# Reworking a nanobody against a bacterial single-stranded DNA-binding protein

Target, a single-stranded DNA-binding protein from a Deltaproteobacteria bacterium (possibly one domain of it): MFYFNRIILAGRVLENPEIRYTRKGSVVCLFSLWLKETGMKELEGVKNEFKIPIIAIGSGEDFVKAINKGDNLFVEGSLLKRIWEKEGVLKEEAVVLAKKIITIKGGKNVEPEKSG

Starting binder, a nanobody, with each chain numbered sequentially: QVQLQESGGGLVQPGGSLRLSCAASGLEDGYEYMSWYRQAPGKERELVATTDNVFGRKQYADSVKGRFTISRDNAKNTVSLQMNSLKPEDTAVYYCNLFLITADGASSYWGQGTQVTVSS

Structures and binding outcomes alike were computed with a model, and nothing here was measured.

## Tyr33, Arg57 and Gln59, facing the target's charged strands

Trial 1 combined tyrosine 33 to threonine in CDR1 with arginine 57 to methionine in CDR2. Against the target, the double mutant was predicted to perform worse than the incumbent, which at this point was the starting design. Arg57 had formed a salt bridge with the target's Glu18, although the target's Arg82, of like charge, lay close by. Tyr33 had only grazed Arg82. The variant could not be placed reliably, so its new contacts are unknown. Methionine carries no charge, so loss of the salt bridge probably contributed, but the pair was not separated. The starting design was kept.

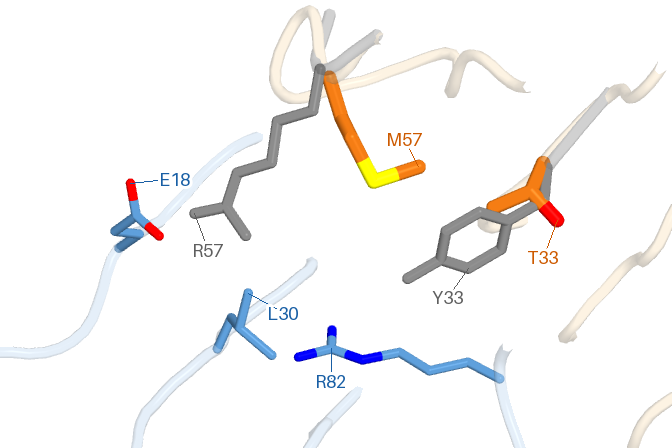
Close-up of tyrosine 33 to threonine and arginine 57 to methionine, laid onto the earlier design's pose, with old side chains gray, new ones orange and the target's Glu18, Leu30 and Arg82 blue. Throughout, dashed lines are the polar contacts of just the one model drawn; the text goes by what most predictions agree on, which may be fewer bonds.

Trial 2 changed glutamine 59 to isoleucine, also in CDR2. With this mutation made, recognition of the target was expected to improve. Gln59 had lain against the target's Trp84 and Glu85, and its side chain had hydrogen-bonded to the backbone of Glu85. Ile59 gave up that hydrogen bond, kept both neighbors and added contact with Leu90. The likely reason is that a nonpolar side chain suits Trp84 and Leu90 better than an amide does. Ile59 was carried forward in the new incumbent.

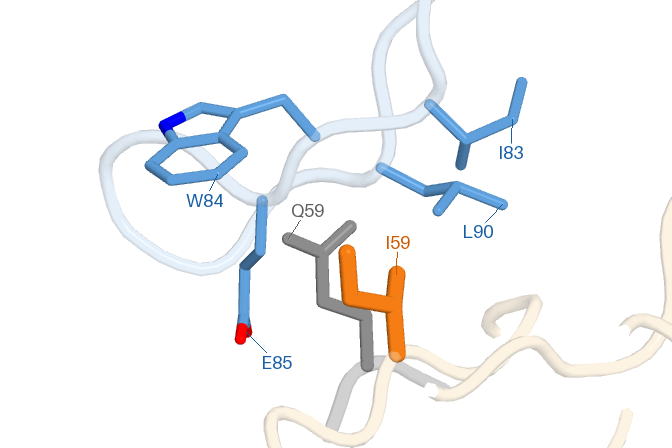
Close-up of glutamine 59 to isoleucine, with the target's Ile83, Trp84, Glu85 and Leu90.

## The CDR1 tip and the nonpolar side of CDR2

Trial 3 paired glycine 30 to aspartate in CDR1 with phenylalanine 55 to tryptophan in CDR2. It was the double mutant's binding that was assessed, and it was predicted to be far weaker than the incumbent's. Phe55 had been in contact with the target's Glu18, Arg20, Val28 and Leu30, while Gly30 had made only slight contact with Thr22. No dependable pose emerged for the variant. Tryptophan may simply be too large for the space Phe55 filled, but the new charge at position 30 could equally be to blame. Neither mutation was kept.

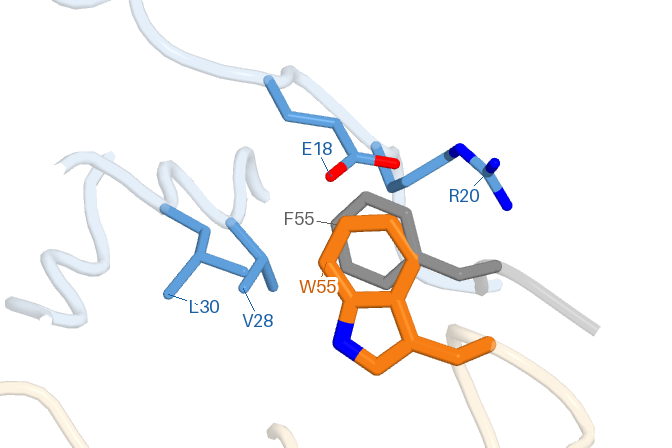
Close-up of phenylalanine 55 to tryptophan, with the target's Glu18, Arg20, Val28 and Leu30.

Trial 4 changed valine 54 to leucine in CDR2. The variant looked like a better binder than the incumbent, by the model's prediction. Val54 had packed against the target's Arg20, Thr22 and Val28. Leu54 retained all three contacts, and its backbone now hydrogen-bonded to Arg20. Nearby, the side chain of the binder's Asp29 gained hydrogen bonds to the backbones of Arg23 and Lys24 while losing one to Ser26. Leucine's slightly larger nonpolar side chain probably helped. Leu54 joined Ile59 in the new incumbent.

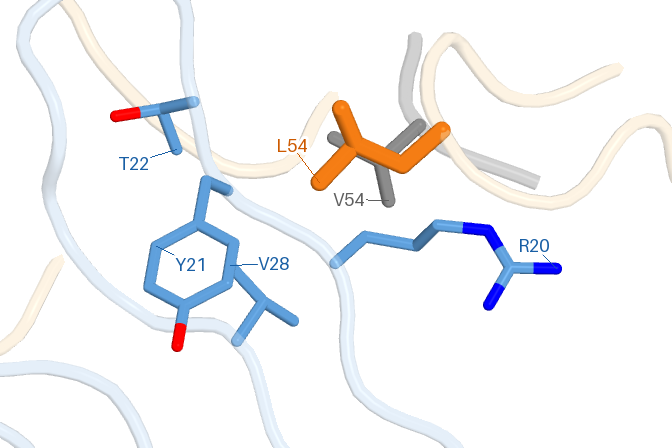
Close-up of valine 54 to leucine, with the target's Arg20, Tyr21, Thr22 and Val28.

Trial 5 combined tyrosine 33 to serine with leucine 54 to isoleucine. With both in place, the binder was predicted to underperform the incumbent by a wide margin. Ser33 gained a hydrogen bond to the target's Arg82, where Tyr33 had only brushed Arg82 and Trp84. Ile54 still packed on Arg20, Thr22 and Val28, but the backbone hydrogen bond to Arg20 was gone. Asp29 also lost its bonds to the backbones of Arg23 and Lys24, regaining the one to Ser26, and Tyr31 lost Val28. Those losses fit the result, though they cannot be assigned to one mutation. The incumbent stood.

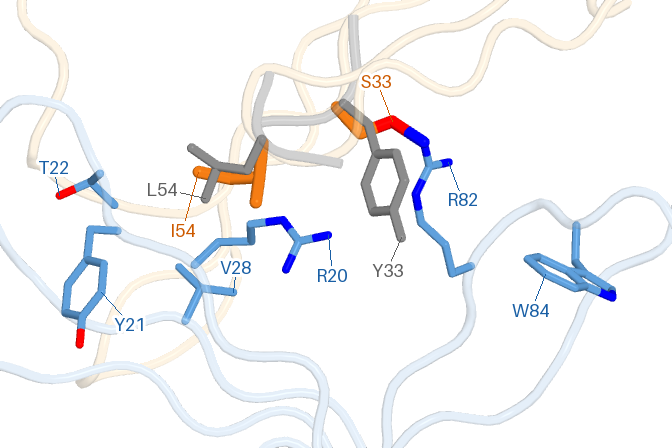
Close-up of tyrosine 33 to serine and leucine 54 to isoleucine, with the target's Arg20, Tyr21, Thr22, Val28, Arg82 and Trp84.

Trial 6 changed glycine 30 to glutamate, alone. The mutation was predicted to destabilize the complex with the target. Like Gly30, Glu30 made only marginal contact with Thr22. The one listed loss was in CDR3, where the backbone of Asp104 no longer hydrogen-bonded to the target's Lys99. The contacts do not show how a change in CDR1 would cause that, so the reason remains open. Gly30 stayed.

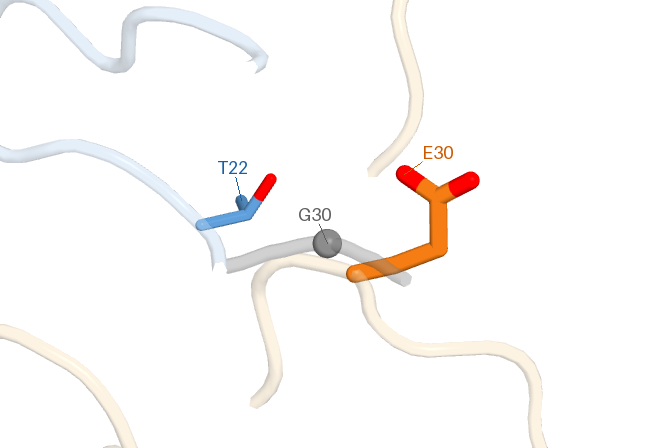
Close-up of glycine 30 to glutamate, with the target's Thr22.

## Phe99 of CDR3, tried alongside positions 59 and 31

Trial 7 paired isoleucine 59 to glutamine with phenylalanine 99 to asparagine in CDR3. Against the target, this form was predicted to perform about on a par with the incumbent. Ile59 had packed on Trp84, Glu85 and Leu90, and Gln59 only just reached Trp84. Phe99 had lightly touched Lys81, and Asn99 held no lasting contact. The backbone of Asn74, in the framework, also lost a hydrogen bond to Arg23. From these losses a drop in predicted binding might have been expected, so the contacts do not explain the tie. Asn99 may have offset a cost at position 59, but nothing tested that. With no gain, the incumbent was kept.

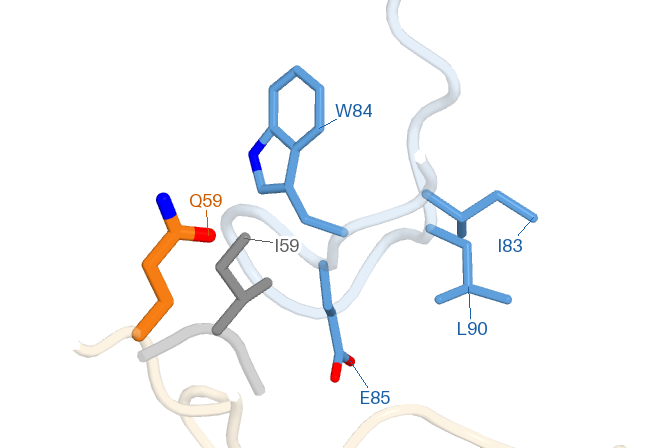
Close-up of isoleucine 59 to glutamine, with the target's Ile83, Trp84, Glu85 and Leu90.

Trial 8 joined tyrosine 31 to tryptophan in CDR1 with phenylalanine 99 to leucine. Should both be made, recognition of the target was expected to deteriorate badly. Trp31 touched the same residues as Tyr31 had: Val28, Leu30 and Ile55. Leu99 lost the faint contact with Lys81. Elsewhere, the binder's Phe55 lost Val28 while Ala103 gained Ile57. So modest a reshuffle does not account for so large a drop, and the two mutations were not told apart. Tyr31 and Phe99 remained.

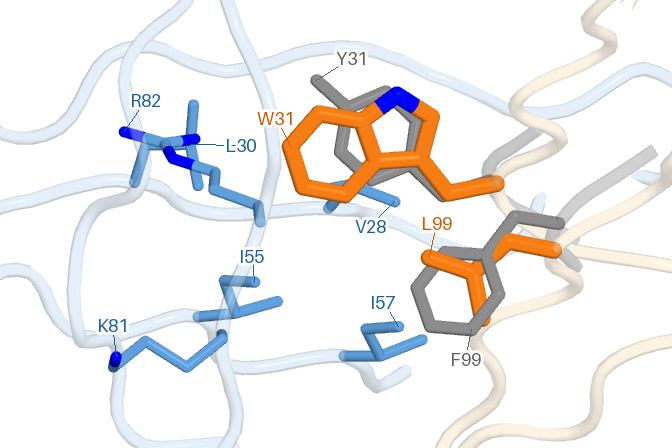
Close-up of tyrosine 31 to tryptophan and phenylalanine 99 to leucine, with the target's Val28, Leu30, Ile55, Ile57, Lys81 and Arg82.

## Phe55 and Asp29, next to the target's Arg20 to Lys24 stretch

Trial 9 changed phenylalanine 55 to alanine, alone. The variant's binding was predicted to be far weaker than the incumbent's. Phe55 had covered Glu18, Arg20, Val28 and Leu30; with alanine there, the model settled on no trustworthy pose. Alanine has far less nonpolar surface to offer Val28 and Leu30, which is the probable reason. Phe55 was retained.

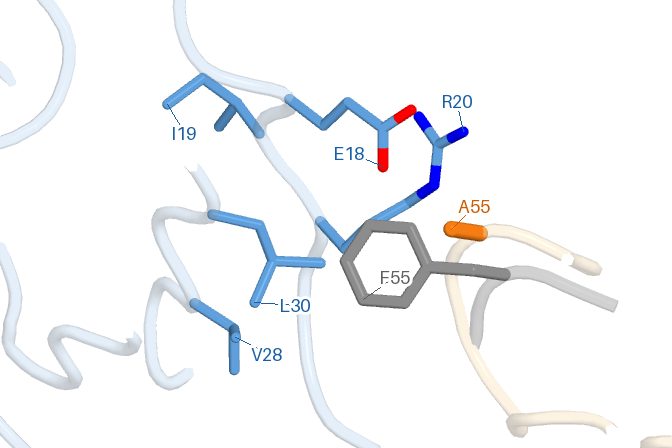
Close-up of phenylalanine 55 to alanine, with the target's Glu18, Ile19, Arg20, Val28 and Leu30.

Trial 10 combined aspartate 29 to threonine in CDR1 with phenylalanine 55 to asparagine. The variant looked like a far worse binder than the incumbent, again as a prediction. Asp29 had hydrogen-bonded to Thr22 and to the backbones of Arg23 and Lys24, and had packed on Thr22 and Lys24. The double mutant's contacts could not be resolved. It lost a negative charge at one position and a large nonpolar ring at the other, and either could have done harm. The incumbent was unchanged.

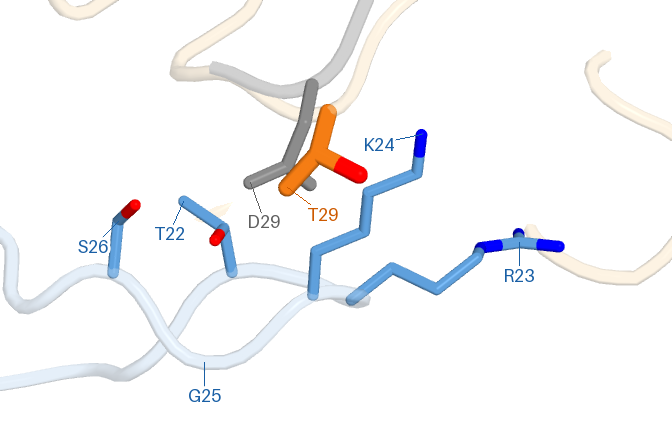
Close-up of aspartate 29 to threonine, laid onto the earlier design's pose, with the target's Thr22, Arg23, Lys24, Gly25 and Ser26.

Trial 11 tested position 29 alone, with aspartate to serine. With serine in place, the binder was predicted to underperform the incumbent. Ser29 kept the hydrogen bond to Thr22 and the packing on Lys24, but lost its hydrogen bonds to the backbones of Arg23 and Lys24. The backbone of Asn74 also let go of Arg23, while Lys65 gained a hydrogen bond to the backbone of Gly88. Serine is neutral, so it probably suits this positively charged stretch less well than aspartate. Asp29 stayed.

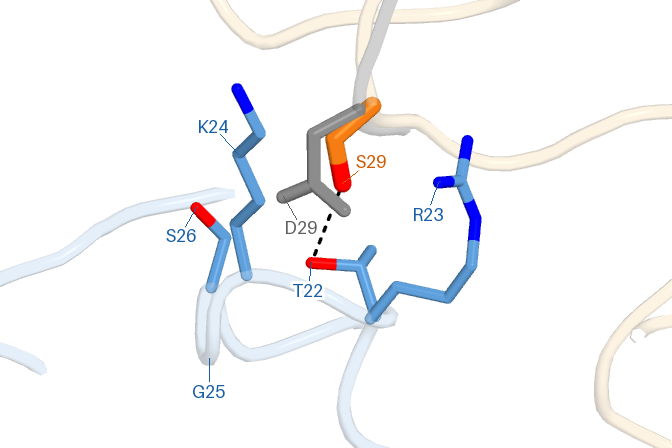
Close-up of aspartate 29 to serine, with the target's Thr22, Arg23, Lys24, Gly25 and Ser26.

## Arg57, Tyr31 and the 55/59 pair

Trial 12 changed arginine 57 to proline, alone. This was predicted to destabilize the complex with the target severely. In the incumbent, Arg57 formed the salt bridge with Glu18 and also packed on Trp84, despite Arg82 nearby. The proline variant had no pose worth interpreting. Proline cannot supply the positive charge that paired with Glu18, a likely part of the cost. Arg57 was kept.

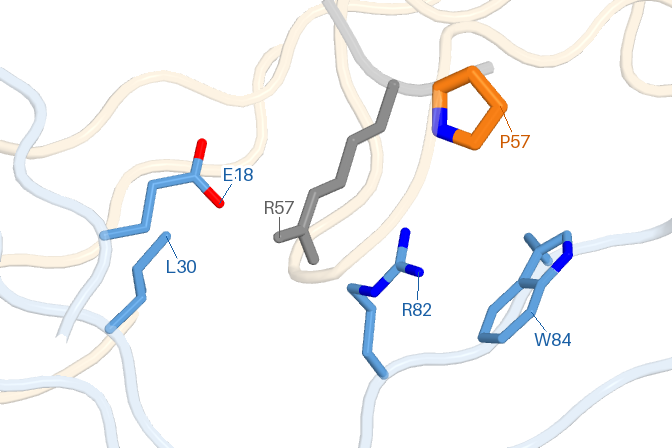
Close-up of arginine 57 to proline, with the target's Glu18, Leu30, Arg82 and Trp84.

Trial 13 combined phenylalanine 55 to serine with isoleucine 59 to glutamine. Against the target, the pair was predicted to perform far worse than the incumbent. Phe55 had covered Glu18, Arg20, Val28 and Leu30, and Ile59 had covered Trp84, Glu85 and Leu90. The model could not place the replacements with confidence. Both swaps put polar groups where nonpolar ones had been, which probably hurt, but the shares are unknown. Neither was adopted.

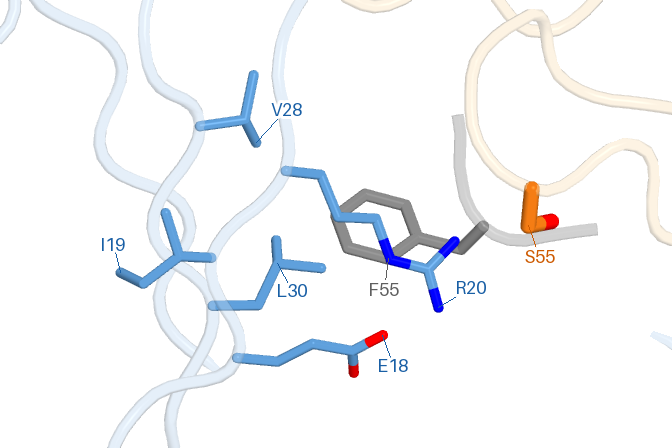
Close-up of phenylalanine 55 to serine, with the target's Glu18, Ile19, Arg20, Val28 and Leu30.

Trial 14 changed tyrosine 31 to histidine, alone. With this mutation, recognition of the target was expected to deteriorate sharply. His31 held on to Val28 but lost Leu30 and Ile55. Asp29 also lost its hydrogen bonds to the backbones of Arg23 and Lys24, gaining one to Ser26. Histidine's smaller, more polar ring is probably a poorer partner for these nonpolar residues. Tyr31 remained.

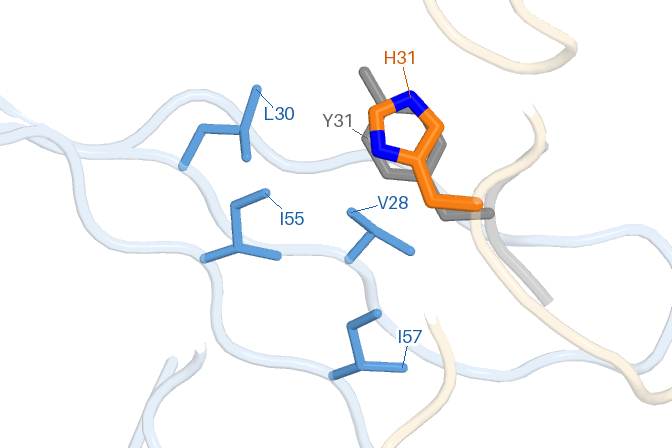
Close-up of tyrosine 31 to histidine, with the target's Val28, Leu30, Ile55 and Ile57.

Trial 15 combined phenylalanine 55 to isoleucine with isoleucine 59 to leucine. The double mutant's binding was predicted to be stronger than the incumbent's. Ile55 kept Arg20 and Leu30 but gave up Glu18 and Val28, whereas Leu59 kept its three neighbors and added Ile83. Lys65 gained a hydrogen bond to the backbone of Gly88, Ala103 gained Ile57, and Leu54 lost Thr22. Both positions stayed nonpolar, which probably matters, but the gain belongs to the pair. Ile55 and Leu59 entered the new incumbent alongside Leu54.

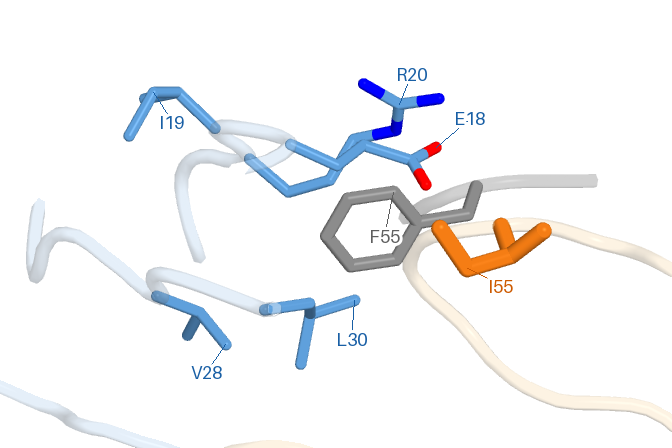
Close-up of phenylalanine 55 to isoleucine, with the target's Glu18, Ile19, Arg20, Val28 and Leu30.

Trial 16 paired aspartate 29 to glutamine with isoleucine 55 to glutamine. The variant looked like a far worse binder than the incumbent, according to the model. Asp29 had hydrogen-bonded to Thr22, Ser26 and the backbones of Arg23 and Lys24, and Ile55 had packed on Arg20 and Leu30. The new contacts were too uncertain to read. Glutamine removes the charge at 29 and the nonpolar character at 55, so both losses are plausible causes. The incumbent was retained.

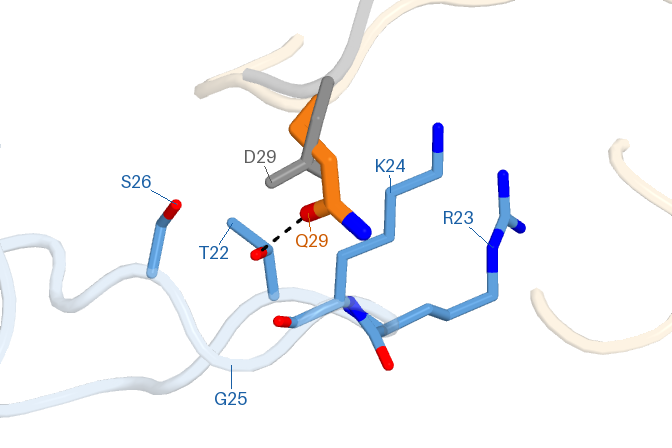
Close-up of aspartate 29 to glutamine, with the target's Thr22, Arg23, Lys24, Gly25 and Ser26.

Trial 17 combined leucine 54 to phenylalanine with leucine 59 to glutamine. With both in place, the binder was predicted to underperform the incumbent by a large margin. Leu54 had packed on Arg20 and Val28, with its backbone bonded to Arg20; Leu59 had packed on Ile83, Trp84, Glu85 and Leu90. No pose was firm enough to show what replaced them. Phe54 may be too bulky, or Gln59 too polar, and this trial could not say which. Both leucines stayed.

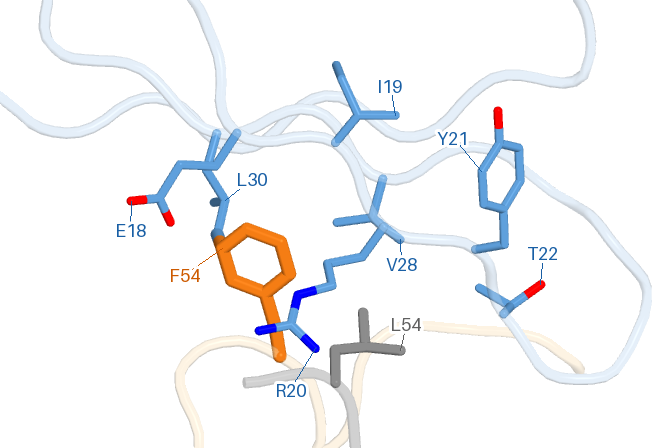
Close-up of leucine 54 to phenylalanine, with the target's Glu18, Ile19, Arg20, Tyr21, Thr22, Val28 and Leu30.

Trial 18 made leucine 59 to glutamine alone. The mutation was predicted to destabilize the complex with the target strongly. Gln59 formed a side-chain hydrogen bond to the backbone of Glu85 but lost the packing on all four of Leu59's neighbors, and Lys65 lost its bond to the backbone of Gly88. One hydrogen bond probably did not repay the lost nonpolar contact. Leu59 was kept.

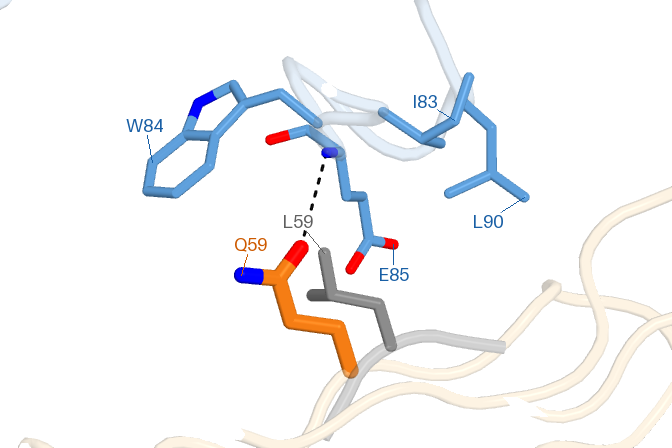
Close-up of leucine 59 to glutamine, with the target's Ile83, Trp84, Glu85 and Leu90.

The overall best was therefore the design from trial 15, with Leu54, Ile55 and Leu59. It was predicted to bind far better than the start, with moderate confidence in its interface: QVQLQESGGGLVQPGGSLRLSCAASGLEDGYEYMSWYRQAPGKERELVATTDNLIGRKLYADSVKGRFTISRDNAKNTVSLQMNSLKPEDTAVYYCNLFLITADGASSYWGQGTQVTVSS

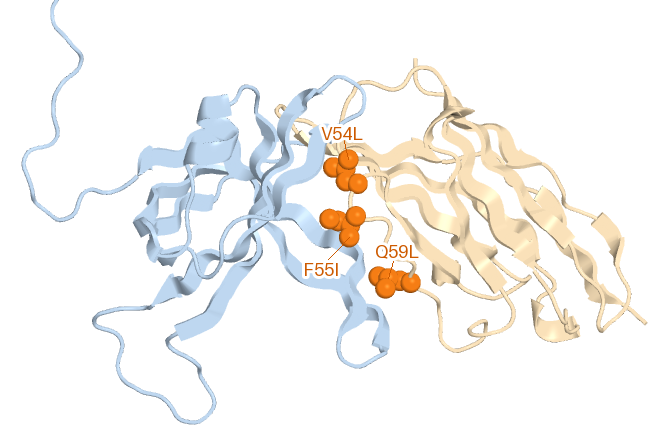
The whole final complex, with the target pale blue, the binder pale orange and the side chains that differ from the start shown as orange spheres.

## What this target wants from a binder

The predictions favor a nonpolar CDR2 face. At position 59, leucine or isoleucine suits the surface formed by Ile83, Trp84, Glu85 and Leu90. Glutamine cost a great deal when it replaced leucine alone, although it came out level when it replaced isoleucine alongside Asn99. At position 55, a sizable nonpolar side chain is favored beside Arg20 and Leu30. Alanine failed there alone in the model, and the polar replacements failed in pairs. Isoleucine succeeded only together with Leu59, and tryptophan was never tested alone. At position 54, leucine improved on valine, while isoleucine and phenylalanine remain unresolved because each came with another mutation.

Charge matters around this face. The predictions favor aspartate at 29, near Arg23 and Lys24, and arginine at 57, opposite Glu18. Tyrosine is favored at 31, against Leu30 and Ile55; histidine alone was much worse, and tryptophan was poor in a pair. Glycine is the safer choice at 30, since glutamate alone was worse.

Positions 33 and 99 were changed only in pairs, so their own preferences are unknown. Lys65, which pairs with Glu85, and Asp104, whose backbone bonds to Lys99, were never mutated; keeping them is prudent rather than proven. Above all, the predictions advise against trading nonpolar contact in CDR2 for a lone hydrogen bond, and against removing the charges at 29 and 57.